The binder covers one continuous face of the target, a DUF6960 family protein from Paenibacillaceae. This face mixes three kinds of surface: aromatic and greasy patches, charged spots of both signs, and a polar strand edge that runs into a loop.

Target sequence: MAGTWGIYPWFEEDGEELIDERHRDEFRRLKPYGKIFRCVGERDEFIEVQYNDHSYLVKPQLFKKVPTPKFNFGDTIRLRKKPEVIGTISEINWHNQTEKEMYFIEVDGKKKSSRYFSEDLISMEGE

The binder is a 63-residue minibinder, and the rounds begin from this sequence.

Starting design: SNSMIEDLVESRADIFEDFVKEEGMKEDEALDMVKDMLANRVPEPQKKEALKILREEIKKRRQ

The two are predicted to dock like this:
């Protein structure tokens, strides 16, 4: 489990007991549906999942593995069709129908409303 | 069974509004996501009807 990436498609009908009470309200406010988490470890009956710089303890039965995203939170990227536009990865979501990760980016501190797929972005990491 | 489908539809319509109003997601993208979230929780024979009810509920809320 540790080092894997996945979705956690939790809805209220699944039961709040699946989410550790210490971060339960924060997890609700996150709106976890579609978000891609990194599993960073296990603690007792829970796994620890990260979304950006926040962590949550959740029971593992809803965790569904996805391929490792090409880009990570905070990665600097440029747009393929507009290379002068440079941004950072702020959201990573899973699009079930196409089985692809989707990205939202920030440019000049503002989140853009468009979604991007990996082929729309060019990494600037390691430059 | 119909009341369960109606509960699920209401839940996904609420999520649709959160996506659009709180996260600024485009309506067609939000609709695609919540249709998938509903279909994954409904048995195959009922999926078509559930998705119809979801579309109707979202239309009702947008009036």
């Amino acid at each position: 489990m540790a080092g894997t990436w996945g979705i956690y498609p939790w809805f209220e009908e699944d039961g709040e007991e699946l989410i550790d009470e210490r971060h339960r309200d924060e997890f609700r406010r996150l709106k976890p549906y579609g978000k891609i988490f990194r599993c960073v470890g296990e603690r007792d009956e829970f796994i620890e999942v990260q979304y950006n710089d926040h962590s949550y303890l959740v029971k593992p039965q809803l965790f569904k593995k996805v391929p490792t995203p090409k880009f990570n939170f905070g990665d600097t990227i440029r747009l393929r069709k507009k290379p002068e536009v440079i941004g950072t990865i702020s959201e990573i979501n899973w699009h079930n129908q196409t089985e692809k990760e989707m990205y939202f980016i920030e440019v000049d501190g503002k989140k853009k409303s468009s979604r991007y797929f990996s082929e729309d972005l060019i990494s600037m990491e390691g430059e | 069974s119909n009341s369960m489908i109606e509960d699920l539809v209401e839940s996904r319509a609420d999520i649709f509004e959160d996506f659009v109003k709180e996260e600024g997601m485009k309506e067609d993208e939000a609709l695609d996501m919540v249709k998938d979230m509903l279909a994954n929780r409904v048995p195959e024979p009922q999926k078509k009807e559930a998705l119809k009810i979801l579309r109707e509920e979202i239309k009702k809320r947008r009036q």

On the target, F11 and Y33 form one aromatic patch, with P9 and G34 close by in the same loops. The acidic pair E13 and D14 sits in a helix beside it. K31, K111 and R115 supply positive charge. F104 and M102 lie on strands and offer a second greasy patch, while N93, W94, H95, N96 and Q97 make up the polar edge. S113 and S114 sit in a loop next to R115.

Two binder helices and the loop between them cover this face. In helix 1, L8 and R12 lie near E13, I15 rests on F11 and Y33, and D18 pairs with K31. The loop places M25 on F104. In helix 2, E29 pairs with R115, D36 hydrogen-bonds to N96, M37 covers F11 and Y33, and R41 reaches the acidic pair.

Both the structures and the binding effects here are computed, judged on modelled interfaces; none of it is measured.

Each round edits the working design, meaning the best design so far, and is compared with it.

Round 1: E29→R + R41→W

Both edits fall in helix 2, E29→R near its start and R41→W near its end. Predicted binding is strongly reduced, and the working design stays as it is. Before the edits, E29 packs against the target's R115 and forms a salt bridge with it. R41 packs on F11, hydrogen-bonds to the backbone of P9 and forms salt bridges with E13 and D14. The double variant gives no reliable modelled pose, so its new contacts can't be read. A likely reason is charge: R29 would face another arginine, and W41 has no positive charge to offer the acidic pair. The two effects can't be separated here.

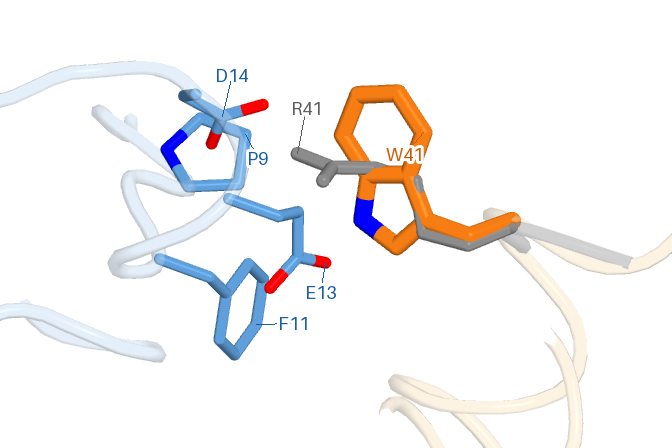
R41→W near the target's P9, F11, E13 and D14, with the variant laid onto the earlier design's pose; the old side chain is gray, the new one orange and the target's residues blue. Dashes in these pictures mark polar contacts in a single prediction; only those that persist from model to model count as bonds in the text.

Round 2: N40→I + R41→M

These neighbours sit late in helix 2, and both become greasy. Computed binding goes down by a large margin, so neither edit is carried forward. N40 has only a marginal contact with the target's N96 to begin with, while R41 holds the P9 backbone, F11, E13 and D14. No trustworthy pose emerges for the variant. Methionine can pack but can't pair with acids, so the lost charge at 41 probably matters, though N40→I may contribute.

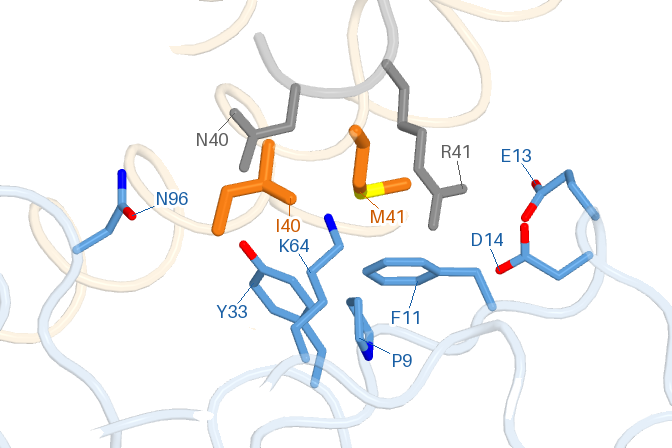
N40→I and R41→M, with the target's P9, F11, E13, D14, Y33, K64 and N96.

Round 3: R12→N + I15→M

The edits lie one turn apart in helix 1, both facing the aromatic patch. Predicted binding is unchanged, within the doubt of the prediction, and the working design is kept. R12 starts out packed on F11 and salt-bridged to E13; N12 keeps F11 but loses the salt bridge. I15 touches F11 and Y33; M15 keeps Y33 and swaps F11 for K31. Around them, L8 and S11 gain contact with F11 and E29 gains S114, while E23 loses its salt bridge with the target's K35, M37 loses F11 and R41 loses its salt bridge with E13. These gains and losses may roughly cancel. The pair at least suggests that the R12 salt bridge isn't essential.

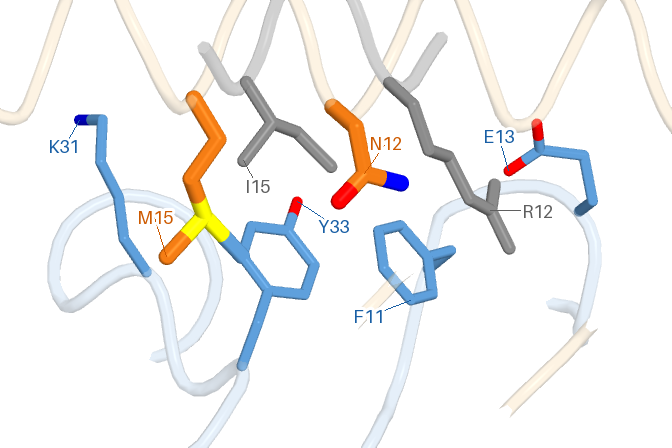
R12→N and I15→M beside the target's F11, E13, K31 and Y33.

Round 4: R12→K

This single edit in helix 1 swaps one positive side chain for another. Predicted binding is about the same, and R12 stays in the working design. Lysine does what arginine did: it packs on F11 and forms a salt bridge with E13. Small new contacts appear in helix 2, from E29 to S114, D32 to R115 and M33 to N93, without a visible benefit. The kept charge plausibly explains the even result.

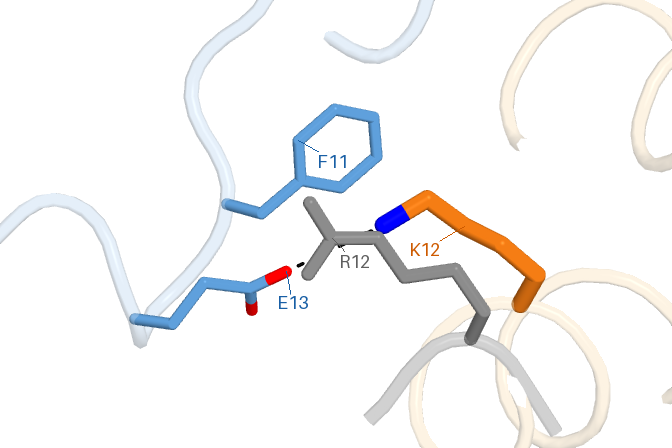
R12→K facing the target's F11 and E13.

Round 5: D36→I + R41→E

Both positions are in helix 2; one loses its charge and the other reverses it. Computed binding drops sharply, and the working design stands. D36 hydrogen-bonds to N96 and packs on it, at the polar edge of the target. R41 holds the P9 backbone and the acidic pair. The variant has no dependable pose. Glutamate at 41 would put negative charge next to E13 and D14, which likely repels, and isoleucine can't replace the hydrogen bond of D36. Either edit could be responsible.

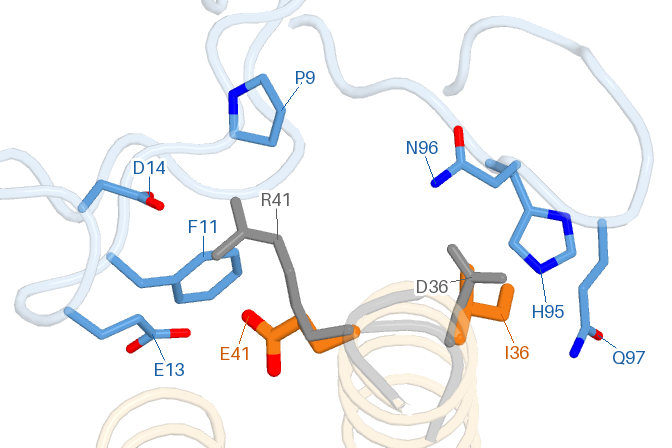
D36→I and R41→E near the target's P9, F11, E13, D14, H95, N96 and Q97, with the variant laid onto the earlier design's pose.

Round 6: E29→Q + R41→Q

Here two charged residues of helix 2 both become glutamine, which is polar but neutral. Predicted binding is again reduced by a wide margin, and nothing is carried forward. E29 loses the charge that pairs with R115, and R41 loses the charge that pairs with E13 and D14. The modelled complex is too uncertain to show what the glutamines touch. Losing both charge pairings at once is a plausible cause, but the pair doesn't show which one counts.

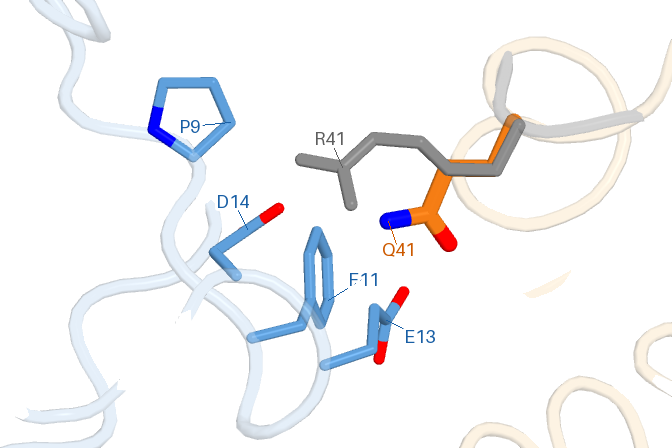
R41→Q by the target's P9, F11, E13 and D14, with the variant laid onto the earlier design's pose.

Round 7: N40→A + R41→K

The same neighbours as in round 2 change again, this time to a small residue and a positive one. Predicted binding is essentially unchanged, and the working design keeps N40 and R41. A40 has no lasting contact with the target. K41 still packs on F11 and pairs with D14, but gives up E13 and the P9 backbone. Nearby in helix 2, E29 gains S114, D32 gains R115 and D36 gains H95; in helix 1, E23 loses the target's K35. Set beside the four earlier replacements at 41, all uncharged or negative, this one suggests that a positive charge is the key feature there, though each came with a partner edit.

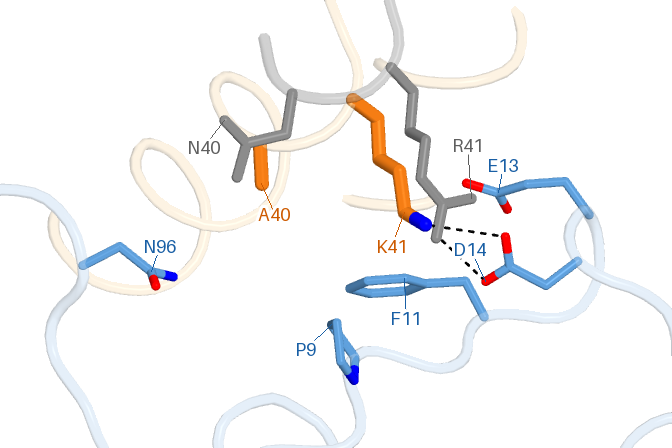
N40→A and R41→K near the target's P9, F11, E13, D14 and N96.

Round 8: E29→V

One edit near the start of helix 2 trades a charged side chain for a small greasy one. Computed binding goes up strongly, and V29 joins the working design. The salt bridge between E29 and R115 is gone. In its place, V29 packs on F104 while still touching R115. D32 now packs on H95 and R115, and M33 reaches F104; E23 lets go of the target's K35. Since this edit stands alone, the gain belongs to it. The likely reason is that a greasy side chain suits the aromatic F104 better than a charged one does, enough to outweigh a lost salt bridge.

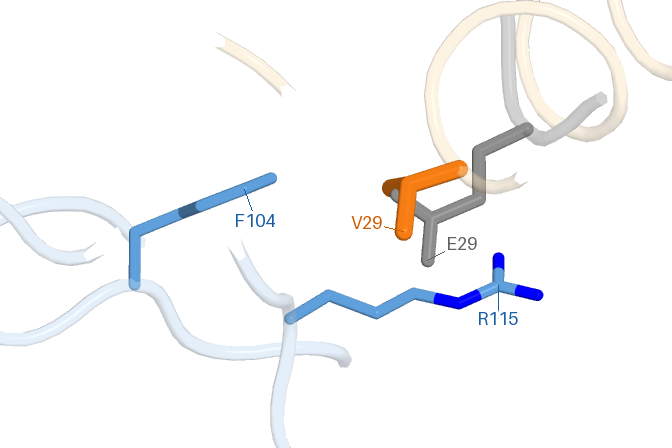
E29→V against the target's F104 and R115.

Round 9: E23→D + M25→I

The first edit shortens an acid at the end of helix 1, and the second changes a greasy residue in the loop. Predicted binding is improved, and both edits enter the working design. By this stage E23 pairs with K111; D23 pairs with K31 instead. I25 holds the same contact with F104 that M25 had, and D32 loses its packing on H95. Both positions keep their chemical character, acidic by the lysines and greasy by the phenylalanine. The contacts don't explain the gain clearly, and the two edits can't be told apart.

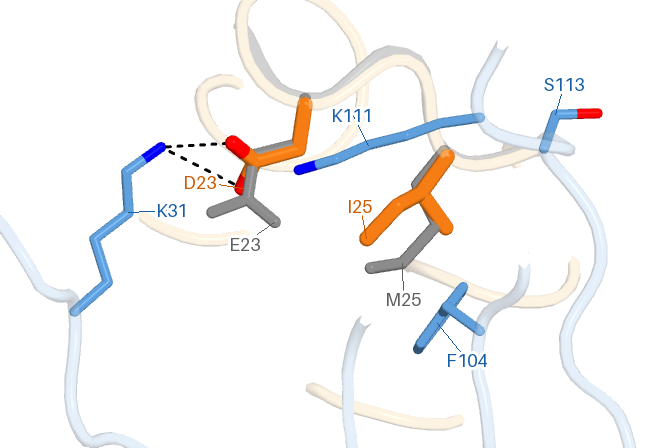
E23→D and M25→I with the target's K31, F104, K111 and S113.

Round 10: D36→T

This lone edit sits mid-helix 2, over the target's polar edge. Predicted binding falls a long way, and D36 remains. In the working design, D36 packs on H95 and N96, hydrogen-bonds to N96, and also hydrogen-bonds to the backbone of N96 and Q97. Threonine leaves the model without a reliable pose. It is polar but shorter and uncharged, so it probably can't sustain the same set of hydrogen bonds. With no partner edit, the loss can be laid at position 36.

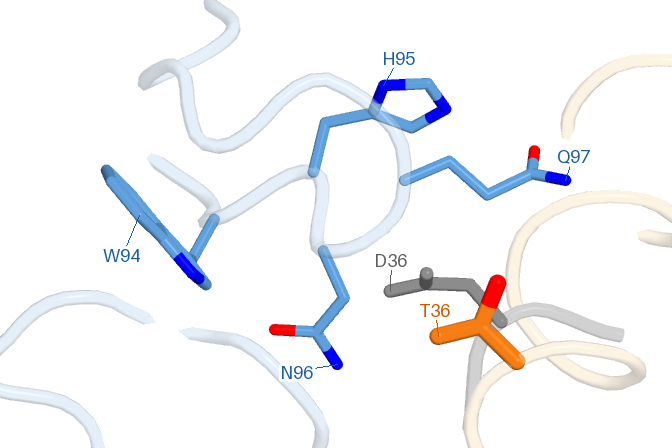
D36→T at the target's W94, H95, N96 and Q97.

Round 11: K26→L + V29→D

K26 lies in the loop and V29 at the start of helix 2. Computed binding goes down steeply, and both residues are kept. K26 packs on S113 and S114 and shares a backbone-to-backbone hydrogen bond with S113. V29 packs on F104 and R115. No settled pose is found for the variant. Aspartate at 29 puts a charge back against F104, which likely costs the greasy contact gained in round 8, but K26→L may add to the damage.

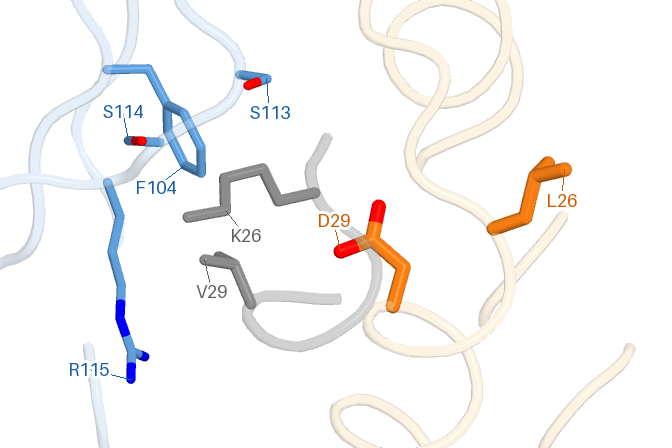
K26→L and V29→D near the target's F104, S113, S114 and R115, with the variant laid onto the earlier design's pose.

Round 12: K26→P + D36→L

The loop lysine becomes proline, and the mid-helix aspartate becomes leucine. Predicted binding is much reduced, and the working design doesn't change. K26 relies partly on its backbone hydrogen bond with S113, and a proline has no backbone N–H to give. D36 loses the charge and polarity that serve N96 and Q97. The variant's pose can't be trusted, so the separate costs stay hidden. Given round 10, the change at 36 probably accounts for at least part of the drop.

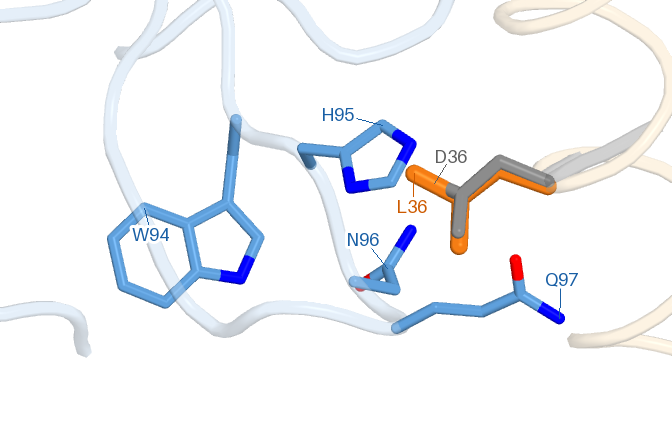
D36→L by the target's W94, H95, N96 and Q97, with the variant laid onto the earlier design's pose.

Round 13: D18→R + D32→H

Two acids change, one in each helix. Computed binding falls heavily, and both aspartates stay. D18 forms a salt bridge with K31. D32 hydrogen-bonds to H95, packs on R115 and forms a salt bridge with it. The variant yields no convincing pose. R18 would set positive charge against a lysine, and H32 would give up the negative charge facing R115, so charge is the likely problem. This round can't say which position weighs more.

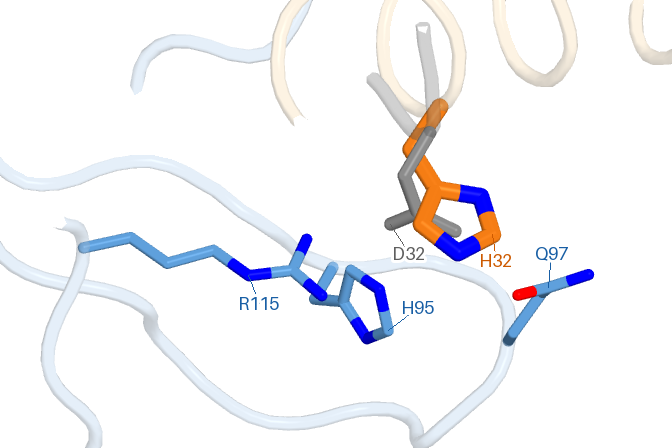
D32→H near the target's H95, Q97 and R115.

Round 14: D32→L

Position 32 in helix 2 changes again, now alone and to a greasy residue. Predicted binding is strongly reduced, and D32 is retained. Here the modelled pose can be read: L32 packs on H95, but the hydrogen bond to H95 and all contact with R115 are gone, and M33 loses F104. The likely reason is that leucine has no charge to answer R115. Greasy packing at 29 pays off in the predictions, but three positions further along the same helix it doesn't.

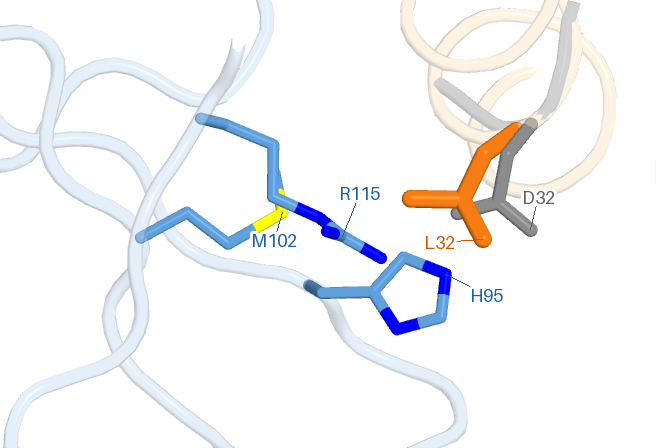
D32→L with the target's H95, M102 and R115.

Round 15: L8→I + M37→F

One edit is near the start of helix 1, the other in helix 2 over the aromatic patch. Predicted binding is improved, and both edits are carried forward. L8 packs on E13, and I8 has only a faint contact there. M37 packs on F11 and Y33; F37 keeps both and adds G34. The gain more likely comes from the aromatic ring against an aromatic patch, since the contact at position 8 weakens, but no round tests the two edits separately.

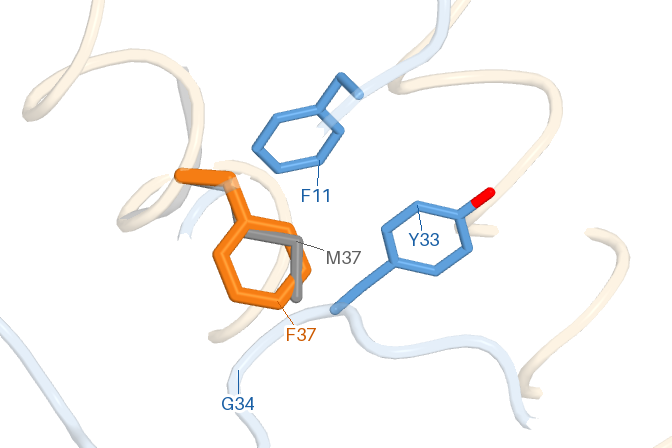
M37→F over the target's F11, Y33 and G34.

Round 16: R12→L + K26→F

Each edit turns a positive side chain greasy, one in helix 1 and one in the loop. Computed binding goes down by a large amount, and the working design holds. R12 packs on F11 and pairs with E13; K26 packs on the two serines and shares the backbone hydrogen bond with S113. The model offers no firm pose for the variant. L12 can't pair with E13, but round 3 suggests that this loss alone is tolerable, so the contacts leave the size of the drop unexplained.

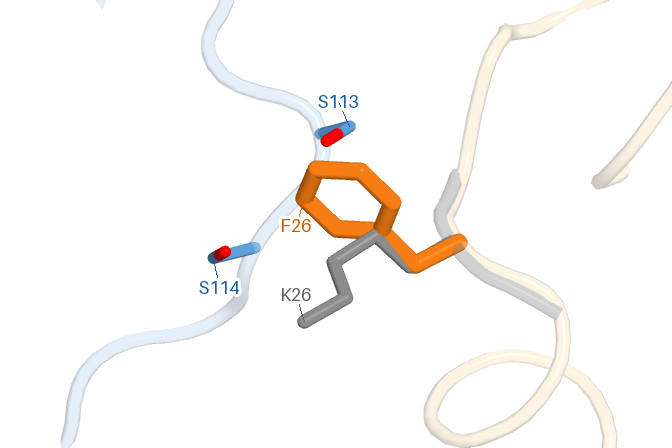
K26→F beside the target's S113 and S114, with the variant laid onto the earlier design's pose.

Round 17: E22→M + D23→P

These neighbours sit at the end of helix 1. Predicted binding comes out about level, and the working design keeps E22 and D23. E22 has only a slight contact with K31, while D23 forms a salt bridge with it. Neither M22 nor P23 makes a stable contact with the target. Losing that salt bridge without a visible penalty suggests it adds little, perhaps because D18 also pairs with K31.

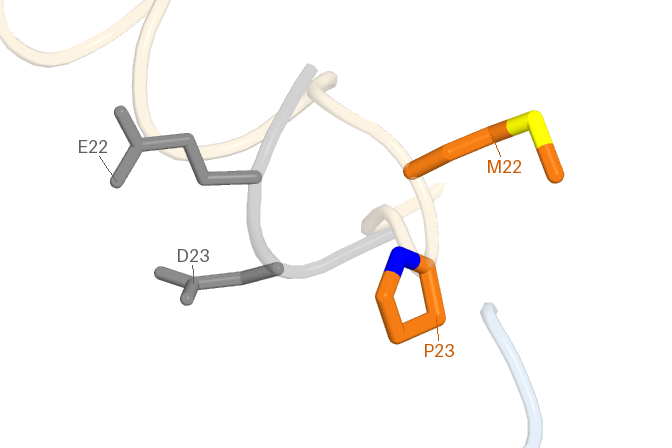
E22→M and D23→P, with the old binder laid onto the new pose and no target residue close enough to be drawn.

Round 18: R12→F + F37→H

The edits face the aromatic patch from opposite helices. Predicted binding is far lower, and both residues stay as they were. F12 packs on F11 and Y33 but loses the salt bridge with E13. H37 keeps Y33 and G34, loses F11, and gains a hydrogen bond to N96 as well as one from its own backbone to Y33. S11 gains F11 and M33 gains N93, while I15 loses Y33. New hydrogen bonds don't rescue the variant. Swapping the greasy ring at 37 for a more polar one may be part of the cause, but R12→F changes at the same time.

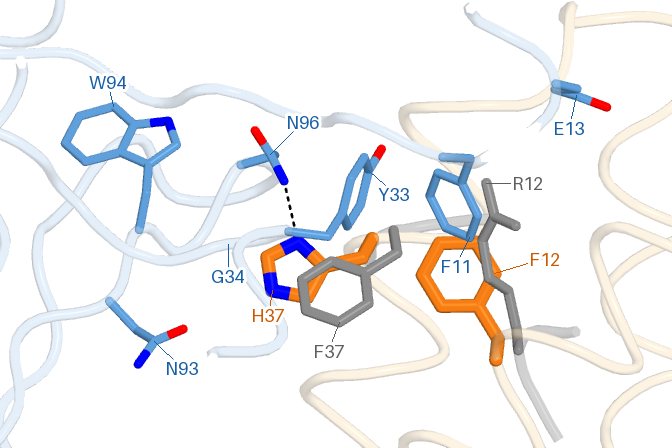
R12→F and F37→H near the target's F11, E13, Y33, G34, N93, W94 and N96.

Round 19: D23→Q + D36→T

One acid at the end of helix 1 becomes glutamine, and D36→T returns with it. Computed binding drops by a wide margin, and neither edit is kept. Q23 has only loose contact with K31 and K111 in place of a salt bridge. T36 still packs on N96 but loses H95 and every hydrogen bond D36 made. D32 loses its packing on R115, M33 loses F104 and N40 loses N96. Threonine at 36 already fails alone in round 10, so it probably drives this result too, most likely through the missing hydrogen bonds.

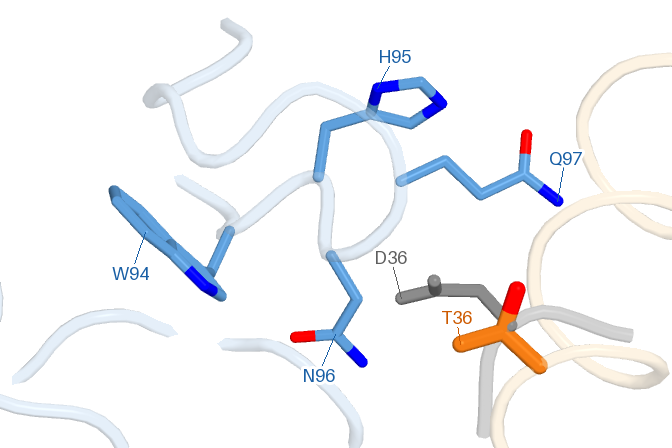
D36→T by the target's W94, H95, N96 and Q97.

The design that stands

The best design overall is the working design left by round 15. It differs from the start by L8→I, E23→D, M25→I, E29→V and M37→F, and its predicted binding is far better than that of the starting design. The modelled interface is confident, but whether the protein really binds is unknown.

Final design: SNSMIEDIVESRADIFEDFVKEDGIKEDVALDMVKDFLANRVPEPQKKEALKILREEIKKRRQ

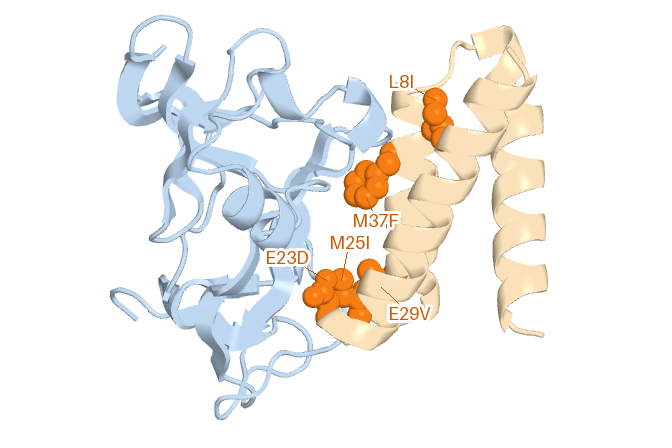
The whole final complex, with the target in pale blue, the binder in pale orange and the side chains that differ from the start as orange spheres.

What this target wants from a binder

The predictions favor matching each part of this face with its own chemistry. The clearest evidence is at three positions in helix 2 where an edit was tried alone. Position 29 favors a small greasy side chain against F104: valine is far better than glutamate, and the later return to an acid fails, though alongside K26→L. Position 32 favors aspartate, which answers R115 and H95; leucine fails alone, and histidine fails in a pair. Position 36 favors aspartate, which hydrogen-bonds along N96 and Q97; threonine fails alone and again in a pair, and isoleucine and leucine fail in pairs.

Other lessons carry more doubt because the edits came together. Position 41 appears to need a positive charge facing E13 and D14: lysine holds level, while tryptophan, methionine, glutamate and glutamine all accompany large losses. Position 37 seems to favor a greasy aromatic over F11 and Y33. Position 25 accepts isoleucine against F104. K26 is best left alone, as leucine, proline and phenylalanine all appear in failed pairs, and D18 is best kept acidic opposite K31.

Some positions look forgiving. R12 can become lysine at no predicted cost, and asparagine is tolerated in a pair, though leucine and phenylalanine appear only in failed ones. The charge at 23 seems dispensable, and alanine at 40 passes alongside R41→K.

What to avoid, then, is positive charge facing K31 or R115, negative charge facing E13 and D14, and greasy side chains in place of the aspartates at 32 and 36. A salt bridge isn't always worth keeping, either: giving up the one at 29 for a greasy contact brings a large predicted gain.